# A minibinder against a helical site on GreA

The site on transcription elongation factor GreA from Bradyrhizobium genosp. SA-3 posed a problem of mixed chemistry. Its nonpolar surface came largely from valine and alanine along one helix, small side chains with little to bury, and around them lay glutamates, arginines and neutral polar groups that are costly to take out of water.

Target sequence: MNIRAHASSAEAAEIRMTKFPMTSAGHAALQGELSRRIRIERSDLVRRIRQAIADEPNLVENSEYQVALAEQSVNEARIADLESKLARAEVVHSRRHQGLSGPQVGWSGDDQEG

Starting binder, 67 residues: MSEEDKRLVRLGLKYVMALKKGNEEKAKRYEEKLKEKGVKSEEDLEELFSRTPDLAEILARFKRLMQ

The two are predicted to dock like this:
Amino acid sequence: MNIRAHASSAEAAEIRMTKFPMTSAGHAALQGELSRRIRIERSDLVRRIRQAIADEPNLVENSEYQVALAEQSVNEARIADLESKLARAEVVHSRRHQGLSGPQVGWSGDDQEG
Amino acid sequence: MSEEDKRLVRLGLKYVMALKKGNEEKAKRYEEKLKEKGVKSEEDLEELFSRTPDLAEILARFKRLMQ
């Protein structure tokens, strides 16, 4: 079977699914931010936009609407970014979980047994 | 970040928008409110935005959108 065909598919998957290593604390921080942006900021922005429209239907002259819309755009972009990073996250939890790390043991530790 | 800090940054965003639109009356009003809160110069405004990285990002994108 053609190795190049398999390698090309594996390379494409690896590029798109490149893991984003982070500490346990870093992972929790990103999860907390994502939760806050969805549960609090998104809801608050929807409310602010609706109120702004009710207060001034002429949206071209509505500074509150335009500010809230800009905030919403950034919040949604950050949410998408956080979801992507968390989907790719690999929490560094130690290499002591040997059932999952098995093949690499042989040469990384033979000179460090001092 | 406090609610007061968010209101102040939003006031700054409205000021920039009023300047971009050429609405001198709104720009003057927002500037006076900013001065009342201790934001008396563009350097003060930049410092304020730097303390709120998320809202500094909003400002940067807002400036590009407002062309």

All structures and binding effects described here were predicted by computation, and none was measured in a laboratory.

## Helix 4 and the target's nonpolar patch

The first design combined L19V and R61I. Binder Leu19 had no lasting target contact, while Arg61 lay against target Val74. The thing to know about this pair is that it strengthened the predicted interaction. Neither new residue touched the target consistently, so the contacts did not explain the gain. Both substitutions were carried forward.

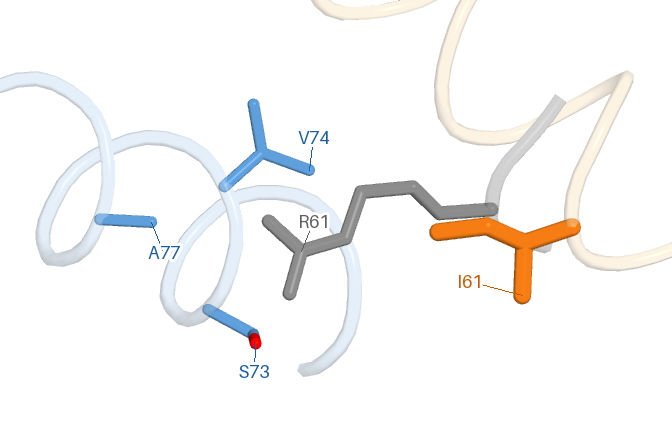
R61I, with the old side chain in gray, the new one in orange, and target Ser73, Val74 and Ala77 in blue. These views use one predicted model apiece and draw its polar contacts as dashes; some don't hold up in repeat predictions, and the text doesn't count them.

M66F replaced binder Met66, which made no regular contact. Put simply, the binder was predicted to stick about as before. Phe66 also stayed clear of the target, and the substitution was dropped.

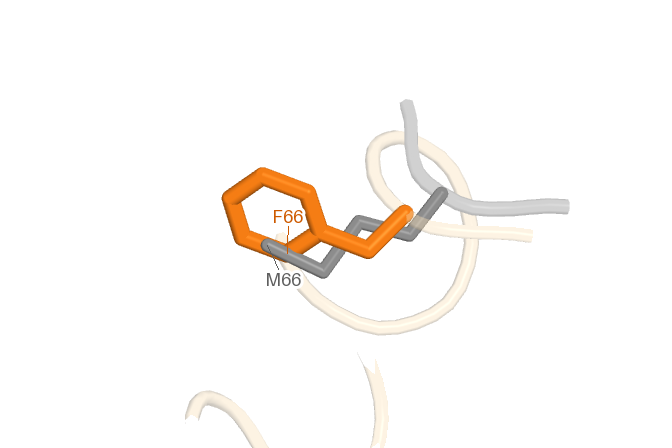
M66F, with no target residue close enough to be drawn.

F62I changed binder Phe62, which rested on target Ala70. One would expect this variant, compared with the running best, to bind more tightly. Ile62 reached target Val67 as well as Ala70, and binder Ile61 gained Ala70, although Ile58 lost it and Leu55 left target Glu71. The smaller, branched side chain may have let the helices settle together better. F62I joined the running best.

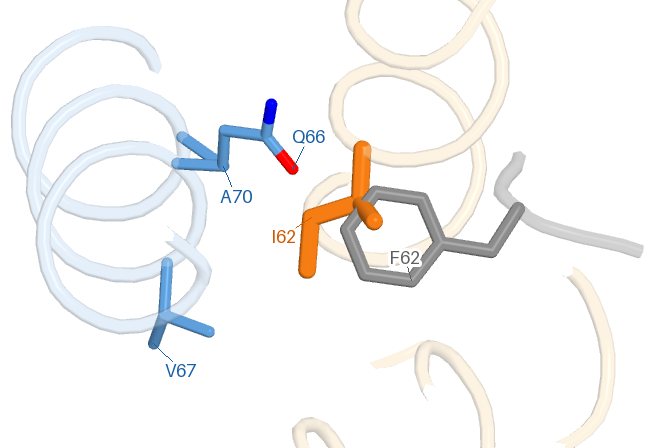
F62I near target Gln66, Val67 and Ala70, with the old binder laid onto the new pose.

## The target's loop and adjoining helix

M17R and K21A altered binder Met17, which lay across target Ser63 and Gln66, and Lys21, which hydrogen-bonded to the backbone of target Val60. Flagging this pair: probably looser than the running best, by prediction. Arg17 kept methionine's partners and took over the backbone bond, while Ala21 made no lasting contact. Target Val67 traded binder Arg10 for Lys14. Relocating the bond apparently did not make up for the original side chains, and the pair was discarded.

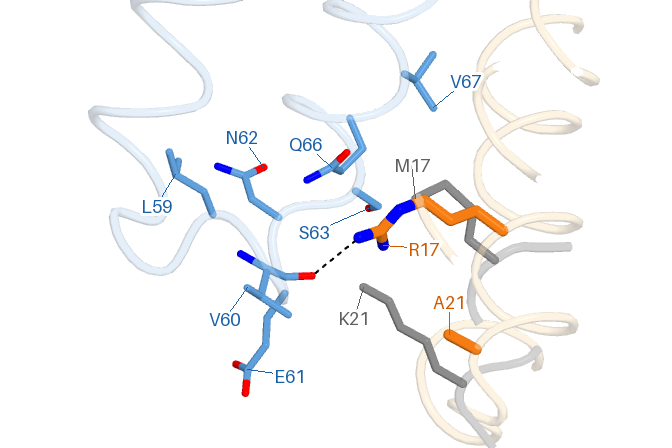
M17R and K21A beside target Leu59 through Ser63, Gln66 and Val67.

I58H and M66N replaced binder Ile58, which touched target Val74, and Met66, which now grazed target Gln66. The thing to know is that they left the predicted interaction about where it was. His58 contacted target Ala70, Glu71 and Val74, and Asn66 hydrogen-bonded to target Gln66. The cost of stripping water from polar groups may have offset these additions. The running best stood.

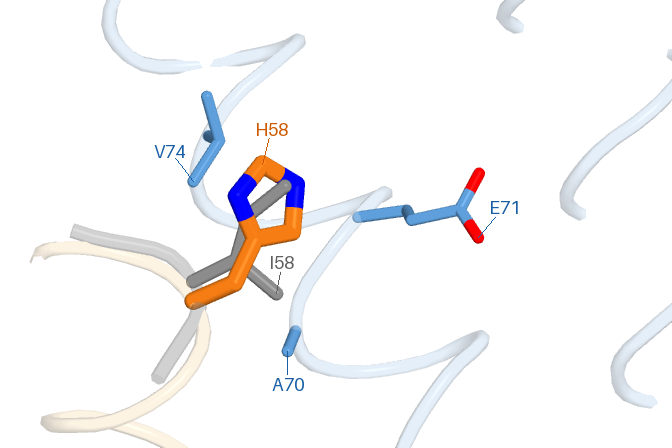
I58H with target Ala70, Glu71 and Val74.

## The central helix contacts and flanking salt bridges

R10Q and L13A changed two binder residues that leaned on target Val67. Arg10 also formed a salt bridge with target Glu71 and lay against target Arg48, despite their like charges. Put simply, the pair made the modelled binder stick far less tightly, and it was not kept. No reliable bound arrangement emerged. Losing both a charge pair and nonpolar cover was a plausible cause.

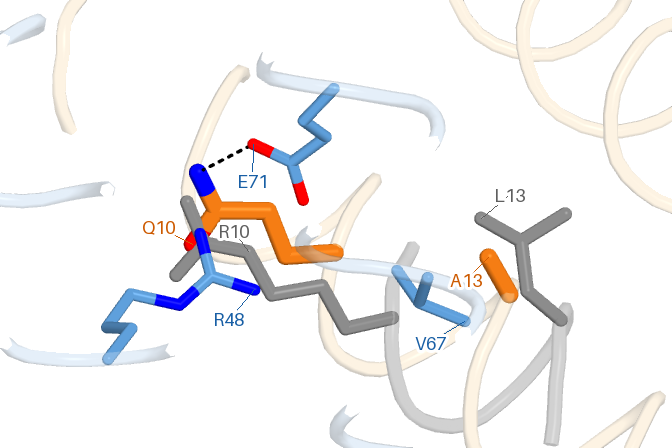
R10Q and L13A with target Arg48, Val67 and Glu71.

M17S shortened the binder side chain covering target Ser63 and Gln66, while D54M replaced binder Asp54, a loop residue that paired with target Arg37 and touched Val74. One would expect this variant to bind far more weakly than the running best. It could not be placed with confidence and was set aside. Lost packing, the lost salt bridge or both could have been responsible.

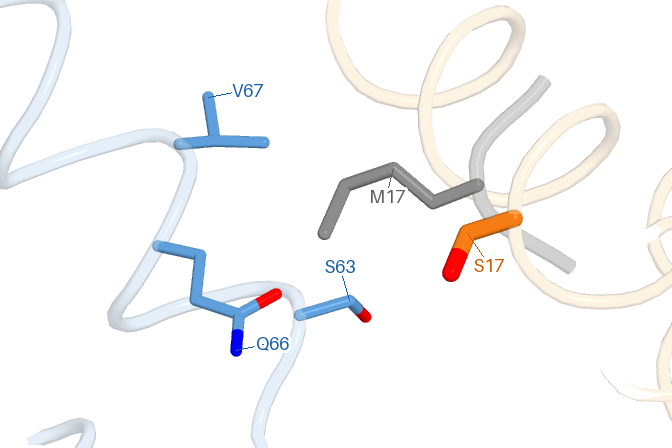
M17S near target Ser63, Gln66 and Val67, with the variant laid onto the earlier design's pose.

L13Y and E57Y put tyrosines at binder Leu13, which met target Val67, and Glu57, which brushed target Val74. Flagging these substitutions: predicted to be much looser than the running best, which stayed in place. The binding geometry was uncertain, so crowding by either ring remained only a possibility.

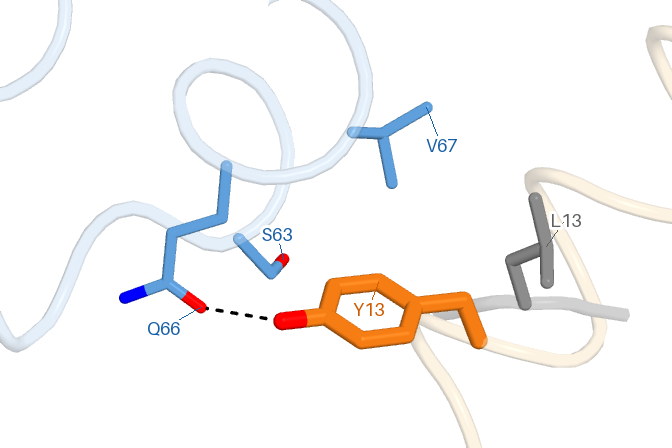
L13Y with target Ser63, Gln66 and Val67.

D54K reversed the binder charge facing target Arg37, and L65F enlarged binder Leu65, which sat against target Gln66 and Leu69. The thing to know about this design is that it weakened the computed interaction. Phe65 kept leucine's partners. Lys54 still touched target Val74 but lost the salt bridge, and binder Ile58 slipped off that valine. The charge reversal was a likely contributor, though it was not tested alone. Neither substitution was retained.

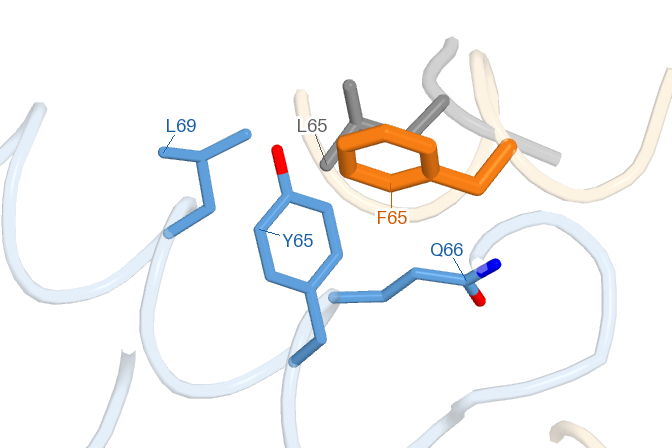
L65F with target Tyr65, Gln66 and Leu69.

R10N and E57M replaced binder Arg10, the partner of target Arg48, Val67 and Glu71, and Glu57, at the edge of target Val74. Put simply, this binder was predicted to stick much less tightly, and it was dropped. Met57 settled onto target Val74, but Asn10 only skimmed arginine's former partners. Asparagine probably lacked the necessary reach and charge.

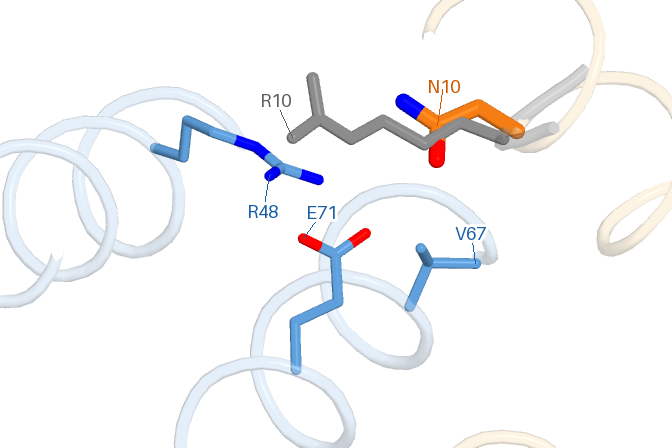
R10N with target Arg48, Val67 and Glu71.

L13F alone changed the binder leucine resting on target Val67. One would expect weaker binding than with the running best. Phe13 still met that valine, but binder Ile62 lost it, and Lys14 stopped packing against target Glu64. Binder Lys26 gained a salt bridge with target Glu61. The ring seemed to disturb its neighbours' fit, and leucine stayed.

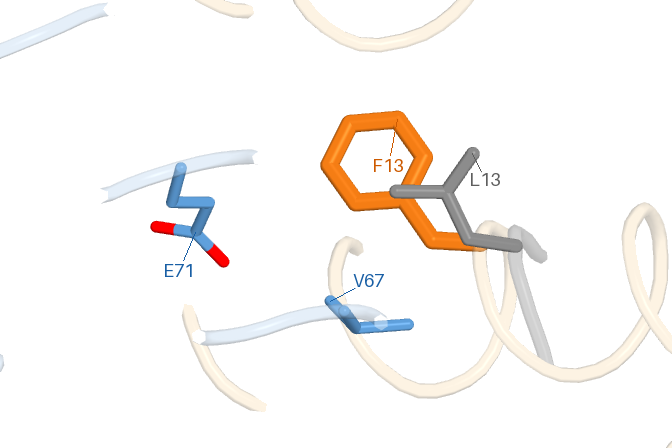
L13F with target Val67 and Glu71.

R10A and I58S trimmed binder Arg10, which bridged to target Glu71, and Ile58, which covered target Val74. Flagging this combination: probably far looser in the prediction. No dependable complex was found, perhaps because both substitutions stripped cover from the target helix. The running best was unchanged.

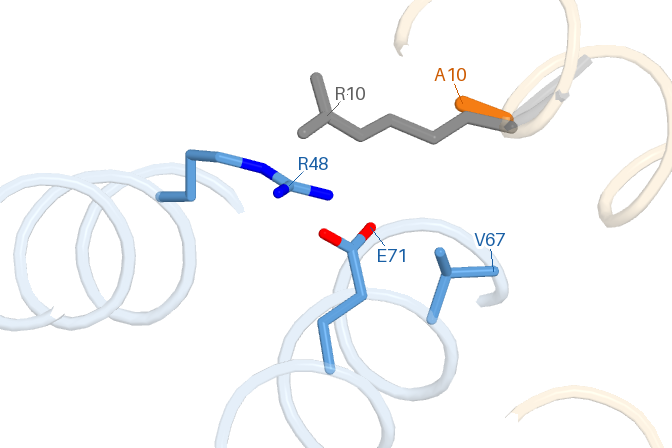
R10A near target Arg48, Val67 and Glu71, with the variant laid onto the earlier design's pose.

## The rim of the interface

K14R and M17R replaced binder Lys14, which touched target Ser63 and formed a salt bridge with Glu64, and Met17, which lay over target Ser63 and Gln66. The thing to know is that they greatly weakened the predicted interaction. No trustworthy placement resulted, and the design was discarded. Two bulky cations a helical turn apart may have crowded or repelled each other.

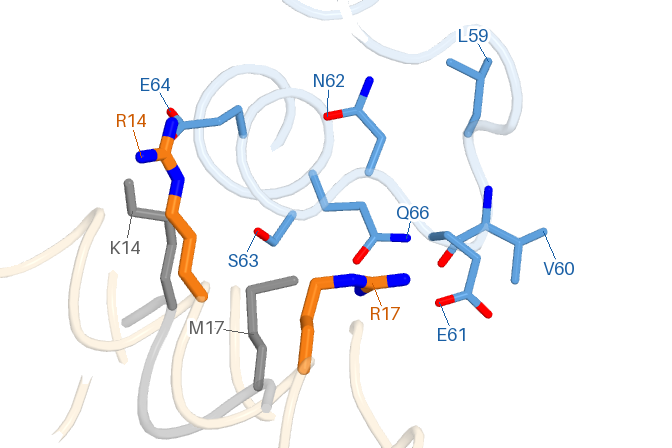
K14R and M17R near target Leu59 through Glu64 and Gln66, with the variant laid onto the earlier design's pose.

Y30K and D54S changed binder Tyr30, lightly in contact with target Ser63, and Asp54, the partner of target Arg37 and Val74. Put simply, the binder was expected to stick far less tightly, and neither substitution survived. Neither new residue held a target contact. This again suggested a role for the aspartate's salt bridge, although losing tyrosine could also have unsettled binder helix 2.

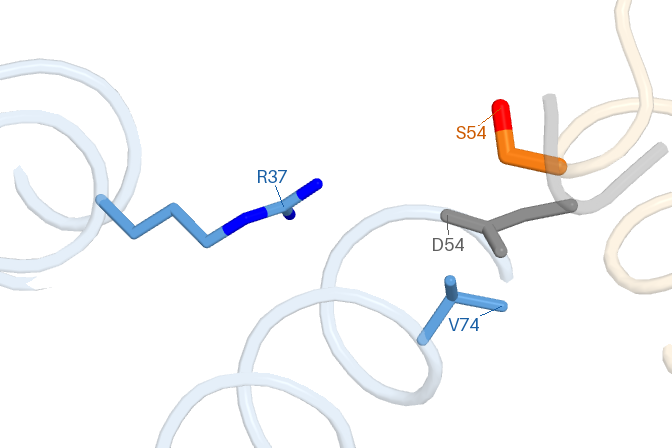
D54S with target Arg37 and Val74.

K21I replaced the binder lysine that hydrogen-bonded to the backbone of target Val60. One would expect this variant to bind far more weakly than the running best. Ile21 pressed against target Glu61 and Ser63, while binder Lys14 exchanged target Ser63 for Val67, which Arg10 lost. A nonpolar side chain probably covered polar groups without offering them a hydrogen bond. Lysine was retained.

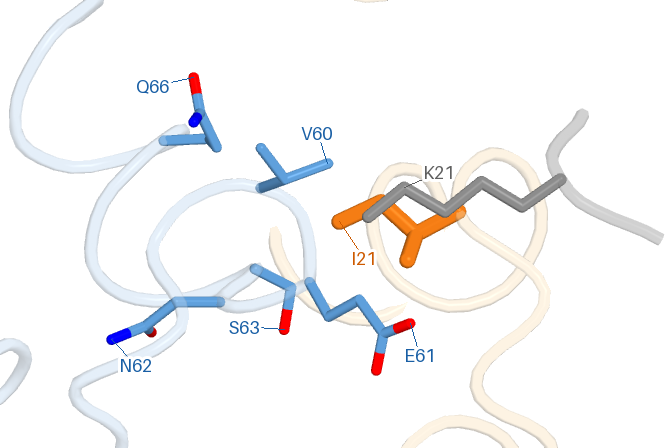
K21I with target Val60 through Ser63 and Gln66.

I61V and M66F changed binder Ile61, which sat on target Ala70, and Met66, which grazed target Gln66. Flagging this pair: predicted to be tighter than the running best. Val61 kept its partner, and Phe66 had no lasting contact. Binder Lys26 gained a salt bridge with target Glu61 and a hydrogen bond to Ser63, while Lys21 lost its bond to target Val60 and Ile62 left target Val67. A small shift of the binder may have helped. M66F had been neutral in an earlier background, but neither substitution was isolated here. Both were kept.

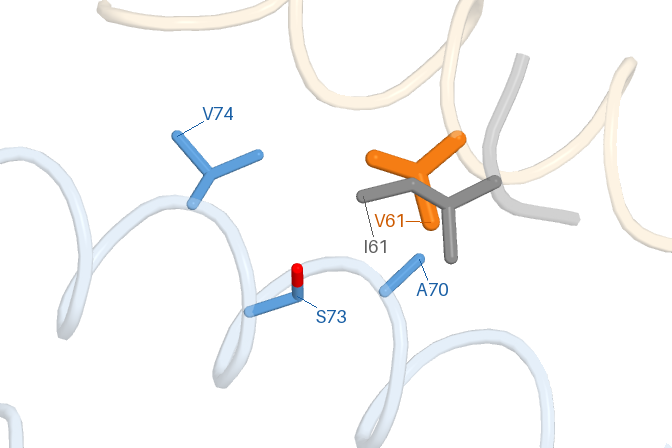
I61V with target Ala70, Ser73 and Val74.

## The interface as a whole

The best design carried L19V, R61V, F62I and M66F, and was predicted to bind far better than the starting binder.

Final sequence: MSEEDKRLVRLGLKYVMAVKKGNEEKAKRYEEKLKEKGVKSEEDLEELFSRTPDLAEILAVIKRLFQ

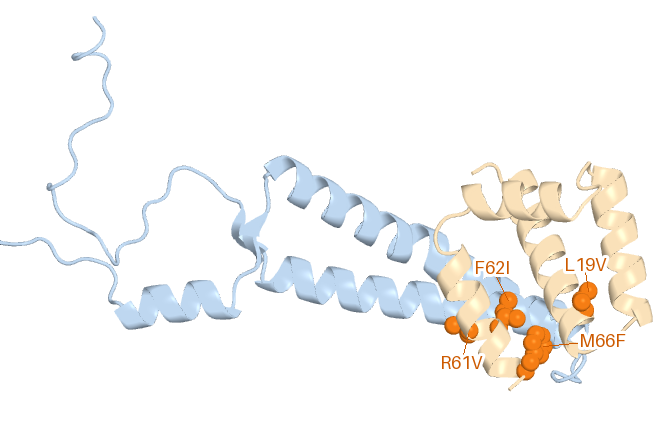
The final complex, with the target in pale blue, the binder in pale orange and the side chains that differ from the start as orange spheres.

The predictions favored compact aliphatic side chains at binder positions 61 and 62, facing target Ala70. Single substitutions supported isoleucine over phenylalanine at 62, leucine over phenylalanine at 13 against target Val67, and lysine over isoleucine at 21, where it could hydrogen-bond to target Val60 or Gln66.

On the less direct evidence of paired substitutions, they favored keeping binder Arg10, Lys14 and Asp54 opposite target Glu71, Glu64 and Arg37, respectively, with Met17 over target Ser63 and Gln66 and a substantial side chain at 58 against target Val74. They argued against shortening or neutralizing those charged binder residues, and against aromatic rings at 13, arginine at 17 and added polar contacts as an end in themselves.